The target is a DM2 domain-containing protein from Tetrabaena socialis.

Target sequence: MRRSIWEQDTQCAISDQLADFLHISRGTRISRVAVTRLINEYIKARNLRDPQDRYKILPDKGLADLFGATTGVTFFNYQKFLTAHFLSRPTIFQSRTVDR

Starting minibinder sequence: SIDELIKLLSESARKKIKKFVKEGVSDAEFDEIEFQVNDEFYALAEKAKGNEEARERLEKIQSKLLKKLNKIFQEQLAAQ

A model of the two together, with the target as the first chain:
């Protein structure tokens, strides 16, 4: 069975902040699942798990800026803090669009 | 039970978890199981977009599963 980080679901536009954090070109489209894998690799590489509770995340400055949070971040819930970085449409235009 | 908690996971993940429970795995293999479980539950939660009750249930299942697996892992390490 073959897997790749890029086989996952629909490719999405992402914020410039997320693209910069991941060290990929701004404007790159990427799936939510692929981003989660990259964030998990970051957490692993930087040893950001709490040594007393491996499912509690202790964000470093970069990750905390990305999440907009420094506490209450867990292995199970951190995806909530990434949602704002996935841009299904330009937010500015969508705030004025009537249902069609 | 673990069997109920892993029902939503891929066959690949279920096989790895069953092997882990029976035989144990290395630290690196356990990390891979944890990240694969996290990735798969996140993908399921994204498919449940717009259904917050389902997303919350998936998060609870994921948390319960991973805490159970970690307890087994720590017990296996202590037995070595």
């Amino acid at each position: 069975m073959r897997r790749s980080i890029w086989e996952q679901d629909t490719q999405c536009a992402i914020s410039d902040q997320l693209a910069d954090f991941l060290h990929i070109s701004r404007g790159t489209r990427i799936s939510r699942v692929a981003v989660t894998r990259l964030i998990n690799e970051y957490i692993k590489a930087r040893n950001l798990r709490d040594p007393q509770d491996r499912y509690k995340i202790l964000p470093d400055k970069g990750l905390a800026d990305l999440f907009g949070a420094t506490t209450g971040v867990t292995f199970f819930n951190y995806q909530k803090f990434l949602t704002a970085h996935f841009l299904s449409r330009p937010t500015i235009f969508q705030s004025r669009t009537v249902d069609r | 039970s673990i069997d109920e908690l892993i029902k939503l996971l891929s066959e690949s993940a279920r096989k790895k978890i069953k092997k882990f429970v029976k035989e144990g795995v290395s630290d690196a293999e356990f990390d891979e199981i944890e990240f694969q479980v996290n990735d798969e539950f996140y993908a399921l939660a994204e498919k449940a977009k717009g259904n917050e009750e389902a997303r919350e249930r998936l998060e609870k299942i994921q948390s319960k599963l991973l805490k159970k697996l970690n307890k087994i892992f720590q017990e296996q390490l202590a037995a070595q």

Every structure and outcome here is a model's prediction, not an experimental result.

How does predicted affinity change when the starting binder takes aspartate in place of Glu40 and glutamate in place of Lys47? It probably rises. Neither old residue kept steady contact, but in a shifted pose Asp40 rests against the target's Trp6 and Glu47 against its Ile5. The binder's Phe35 and Tyr42 also reach the target's Ile43 and Tyr78, so the benefit may come from reseating the whole helix. This design becomes the template, the best so far, on which further edits are made.

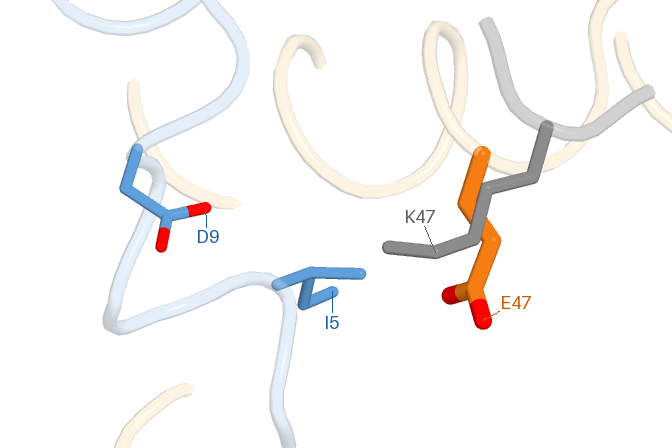
Glutamate in place of Lys47 near the target's Ile5 and Asp9, with the old side chain gray, the new one orange and target residues blue. Throughout, dashed lines are the polar contacts of just the one model drawn; the text follows the consensus of the predictions, so the two can differ.

Does the template gain or lose predicted affinity with aspartate in place of both Glu46 and Glu59? It loses a great deal, and no reliable pose emerges. Glu46 formed a salt bridge with the target's Arg32, while Glu59 lay against its Phe76. Aspartate keeps the charge but is a carbon shorter, so lost reach is a plausible cause. The template stays.

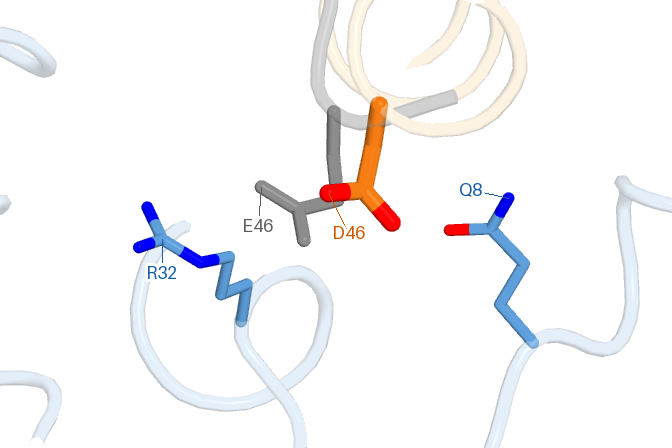
Aspartate in place of Glu46, with the target's Gln8 and Arg32.

Is it favourable to put phenylalanine in place of Tyr42 and methionine in place of Gln62? No, the prediction is unfavourable, and both are dropped. Tyr42, on the binder's third helix, made hydrogen bonds to the target's backbone between Phe75 and Gln79. Phe42 lacks those bonds and only lies against the target's Arg32 and Gln79, which may matter in this pose. Met62 keeps the contact Gln62 had with the target's Phe76.

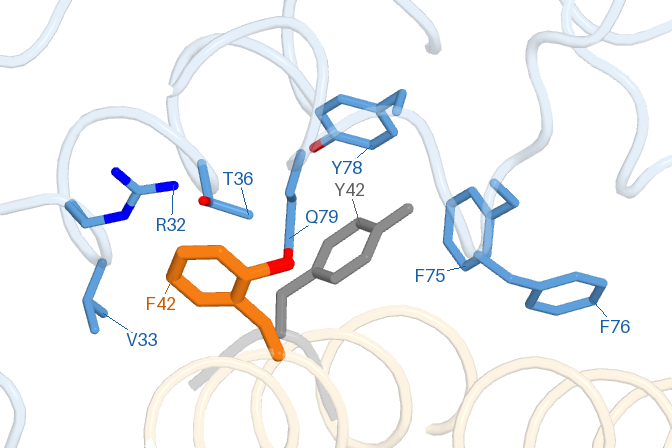
Phenylalanine in place of Tyr42, with target residues including Arg32, Phe75, Tyr78 and Gln79.

Good or bad for predicted binding: glutamine in place of Phe30 and aspartate in place of Glu59? Bad, so the template holds. Gln30 still touches the target's Arg54, though without a ring to lay against it, and Asp59 slips off the target's Phe76. The binder's Tyr42 also trades some of its contacts for others. Either edit could have loosened the fit.

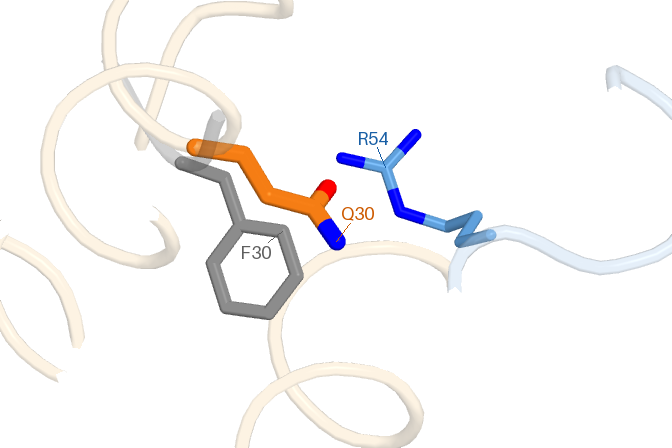
Glutamine in place of Phe30, beside the target's Arg54.

Would you call proline in place of Ser10, with tyrosine in place of Glu34, beneficial, detrimental or neutral? It is predicted to be severely detrimental, leaving no dependable pose, and neither edit is kept. Glu34 formed salt bridges with the target's Arg49 and Arg54 and a hydrogen bond to its Tyr55. A neutral ring cannot replace that charge. Proline may also distort the loop where Ser10 met the target's Trp6.

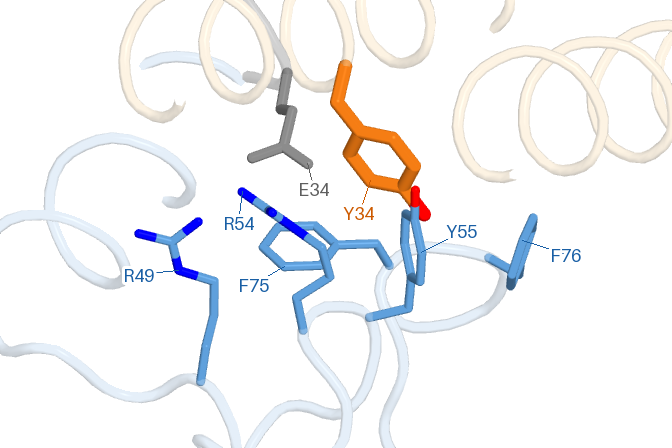
Tyrosine in place of Glu34, with the target's Arg49, Arg54, Tyr55, Phe75 and Phe76.

Does tryptophan in place of both Ser10 and Asp31 help or harm modelled binding? It harms it greatly, and the template stands. Trp10 loses the serine's contact with the target's Trp6. Asp31 paired with the target's Arg49 and Arg54, whereas Trp31 merely leans on its Lys44 and Arg49. This positive patch seems to prefer an opposite charge to extra bulk.

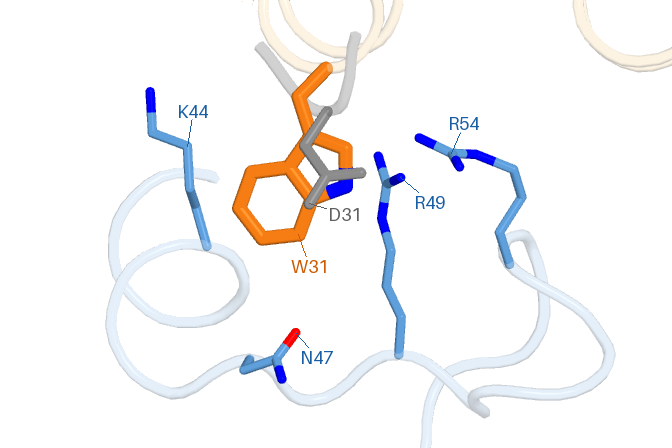
Tryptophan in place of Asp31, with the target's Lys44, Asn47, Arg49 and Arg54.

What happens to predicted affinity with leucine in place of Phe30 and aspartate in place of Asn38? It probably falls sharply, and the model cannot settle on a pose. Phe30 lay against the target's Arg54, and Asn38 hydrogen-bonded to the target's Asn40 and Phe75 backbone. Aspartate has nearly the same shape as asparagine but lacks its hydrogen bond donor, a possible reason for the loss. Both edits are discarded.

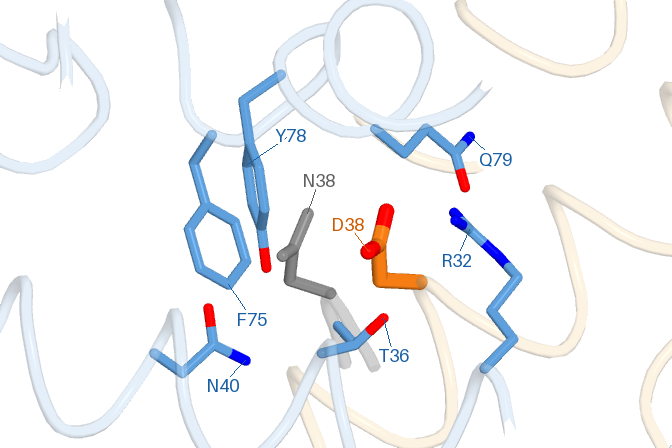
Aspartate in place of Asn38, with target residues including Asn40, Phe75 and Gln79.

Can you tell whether glutamine in place of Leu8 and tyrosine in place of Lys67 gain or lose affinity? They are predicted to gain, and both enter the template. Gln8, like the leucine, only grazes the target's Trp6. Lys67, on the fourth helix, hardly reached the target's Tyr55, but Tyr67 nestles against Tyr55 and Phe76 and hydrogen-bonds to Asp53. A ring with a polar tip appears to suit that mixed surface, though it is never tested alone. The pose shifts too, pairing the binder's Asp31 with the target's Lys44 instead of Arg49, and the binder's Glu32 with Arg37 instead of Lys44.

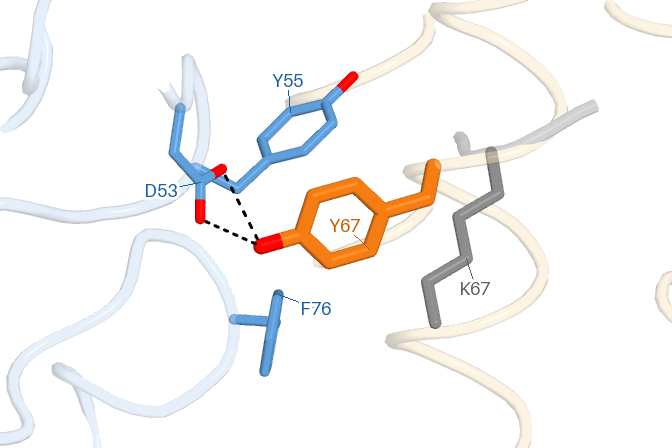
Tyrosine in place of Lys67, with the target's Asp53, Tyr55 and Phe76.

Would glutamate in place of Asp31 and aspartate in place of Tyr42 be a favourable change? No, it is computed to be highly unfavourable, with no trustworthy pose, so the template remains. Asp31 bridged the target's Lys44 and Arg54, and a longer acid might fit poorly between them. The more drastic edit removes the ring that Tyr42 laid against the target's Arg32 and Gln79, but the two effects cannot be separated.

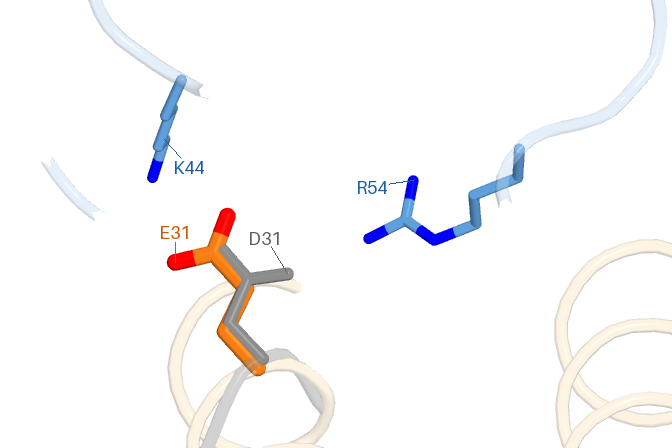
Glutamate in place of Asp31, laid onto the template's pose beside the target's Lys44 and Arg54.

Are tyrosine in place of Phe30 and alanine in place of Glu59 good or bad for binding? Very bad, by the prediction, which offers no convincing pose. By now Phe30 only brushes the target's Arg54 and Tyr55, and Glu59 its Phe76 and Asn77. Such faint contacts do not explain so large a loss. Neither edit carries forward.

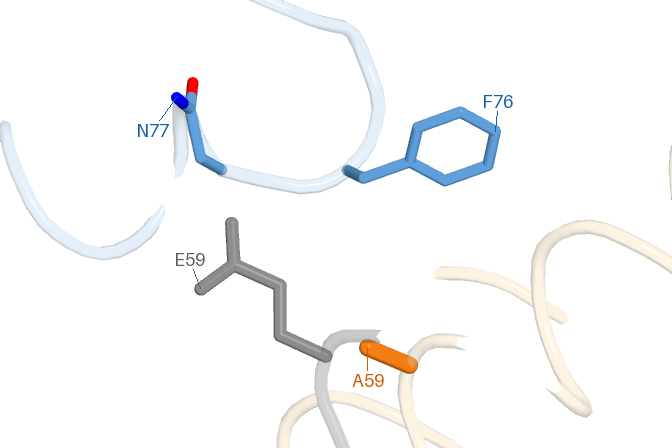
Alanine in place of Glu59, near the target's Phe76 and Asn77.

Beneficial, detrimental or neutral: histidine in place of Tyr42 and tryptophan in place of Leu66? Strongly detrimental in the model, which cannot place the binder with confidence, and the template is kept. Leu66 sat among the target's Tyr55, Phe75 and Phe76, where tryptophan may be too large. Histidine would also offer the target's Arg32 and Gln79 a smaller, more polar ring than Tyr42 did.

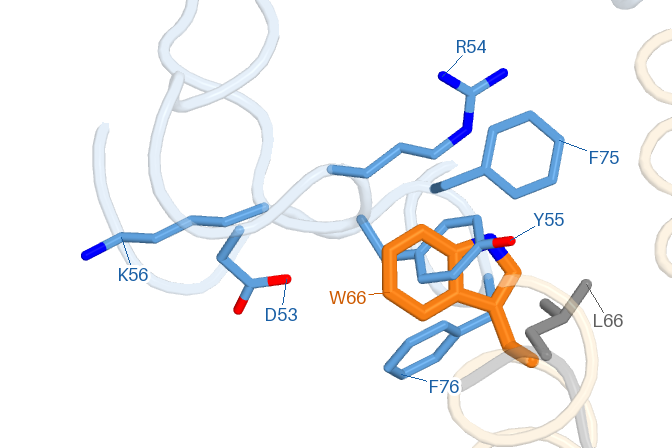
Tryptophan in place of Leu66, laid onto the template's pose with target residues including Tyr55, Phe75 and Phe76.

Put plainly, do arginine in place of Glu32 and leucine in place of Glu59 help or harm? They badly harm predicted binding, and the pose becomes uncertain. Glu32 formed a salt bridge with the target's Arg37, so reversing its charge could turn attraction into repulsion. Glu59 only skimmed the target's Phe76 and Asn77, yet every design that replaces it has fared worse. These edits are also set aside.

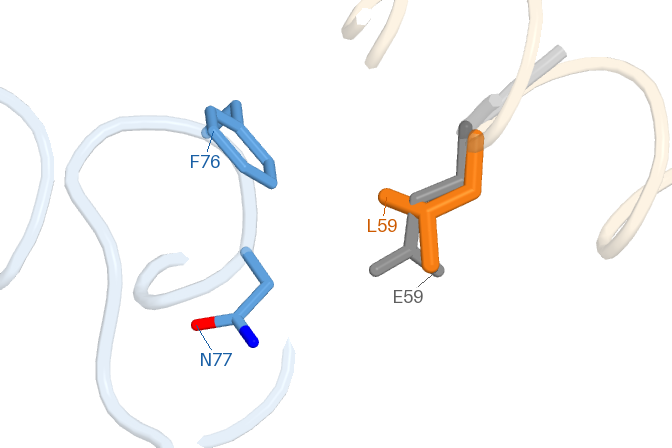
Leucine in place of Glu59, laid onto the template's pose near the target's Phe76 and Asn77.

How do serine in place of Leu9 and tryptophan in place of Phe35 affect predicted affinity? They probably lower it a long way, leaving the template unchanged. Ser9 gives up the leucine's faint touch on the target's Trp6. Phe35 covered the target's Val33, Thr36 and Arg37, while Trp35 leaves the first two for Asn40 and Phe75. The larger ring may not fit the original spot, or losing the leucine may unsettle the binder's own fold.

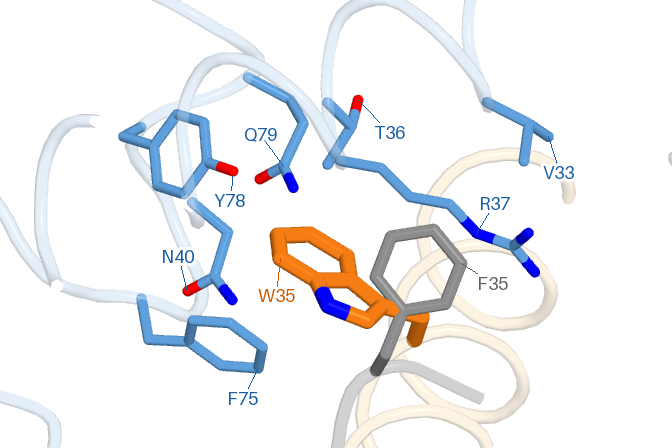
Tryptophan in place of Phe35, with target residues including Val33, Thr36, Arg37, Asn40 and Phe75.

Is predicted affinity gained or lost with phenylalanine in place of Tyr42 and tyrosine in place of Leu44? It is lost, and neither is adopted. The pose shifts, and Phe42 adds the target's Trp6 to the tyrosine's contacts with Arg32 and Gln79. Leu44 used to rest on that same Trp6, but Tyr44 finds no lasting partner. The new contact apparently fails to make up for what is displaced.

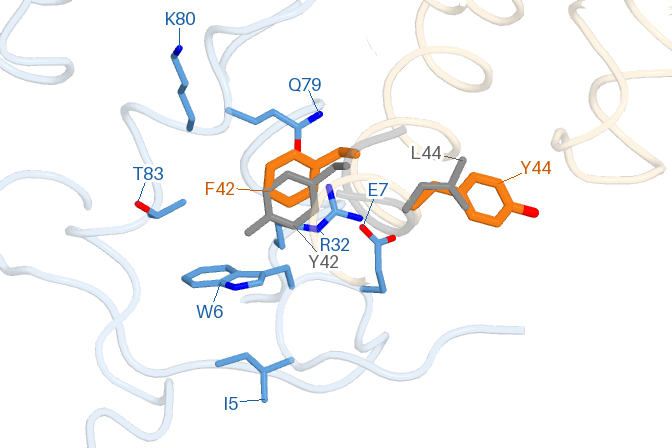
Phenylalanine in place of Tyr42 and tyrosine in place of Leu44, with target residues including Trp6, Arg32 and Gln79.

Could glutamate in place of Asp27 and tryptophan in place of Tyr42 be favourable for binding? Yes, the prediction is favourable, and this becomes the template. Position 27 makes no steady contact before or after. Trp42 keeps the target's Arg32 and Gln79 and extends to its Lys80, while the binder's Glu46 gains contact with the target's Trp6. A broad ring can lie along such long side chains, which makes Trp42 the likelier contributor, although Glu27 cannot be ruled out.

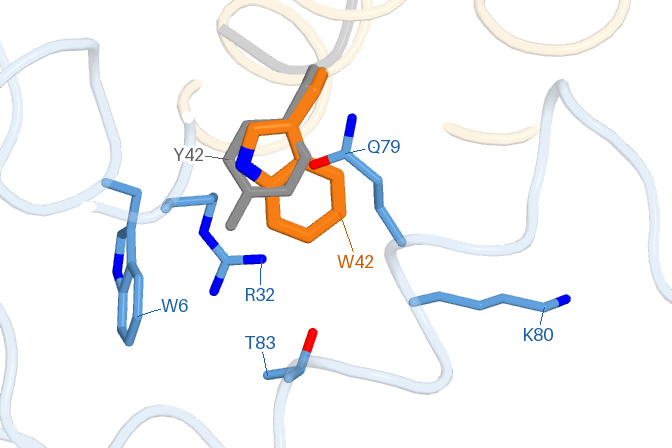
Tryptophan in place of Tyr42, with the target's Trp6, Arg32, Gln79, Lys80 and Thr83.

Good or bad, then, for lysine in place of Glu47 and arginine in place of Gln62? Bad for predicted binding, so both are dropped. Neither residue at position 47 holds a steady contact. Arg62 stays on the target's Phe76 and adds a hydrogen bond to its backbone, but the binder's Asn38 loses one to the target's Gln79. Adding positive charge may also be costly against a face so rich in arginine and lysine.

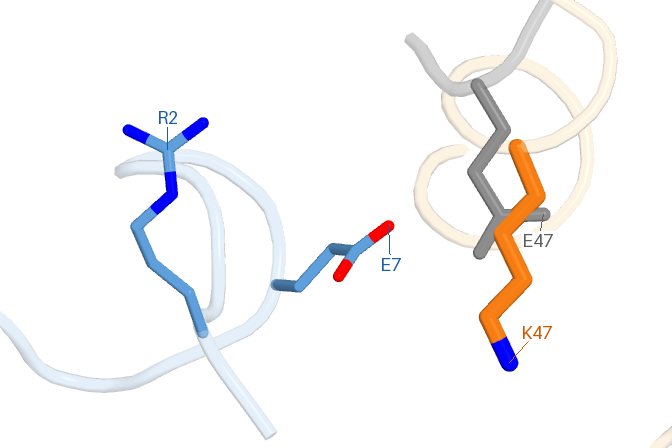
Lysine in place of Glu47, near the target's Arg2 and Glu7.

The best design overall carries Gln8, Glu27, Asp40, Trp42, Glu47 and Tyr67. It is predicted to bind far better than the starting design, with a confidently modelled interface.

Final sequence: SIDELIKQLSESARKKIKKFVKEGVSEAEFDEIEFQVNDDFWALAEEAKGNEEARERLEKIQSKLLYKLNKIFQEQLAAQ

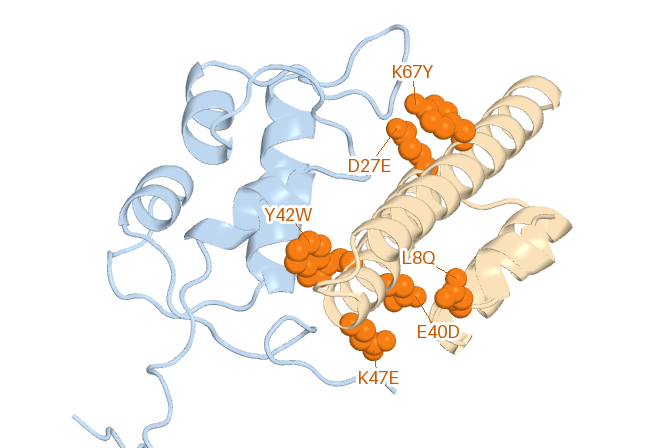
The final complex, with the target pale blue, the binder pale orange and the side chains that differ from the start as orange spheres.

The predictions favour a binder whose third and fourth helices carry the interface. They favour acids at binder positions 31, 32 and 34, facing the target's Lys44, Arg37 and Arg54. Along the same helix, they favour Phe35 over the target's Val33 and Thr36, the amide of Asn38 at its Phe75 backbone and Gln79, and a broad ring at position 42 against its Arg32, Gln79 and Lys80. On the fourth helix, they favour a compact leucine at 66 and tyrosine at 67 against the target's Tyr55 and Phe76.

Since edits always come in pairs, the cautions are inferences too. The predictions argue against removing or reversing those acids, enlarging Phe35 or Leu66, shrinking the ring at 42, shortening Glu46 and adding positive charge. They also favour leaving the binder's Phe30 and Glu59 alone, however little contact these seem to make.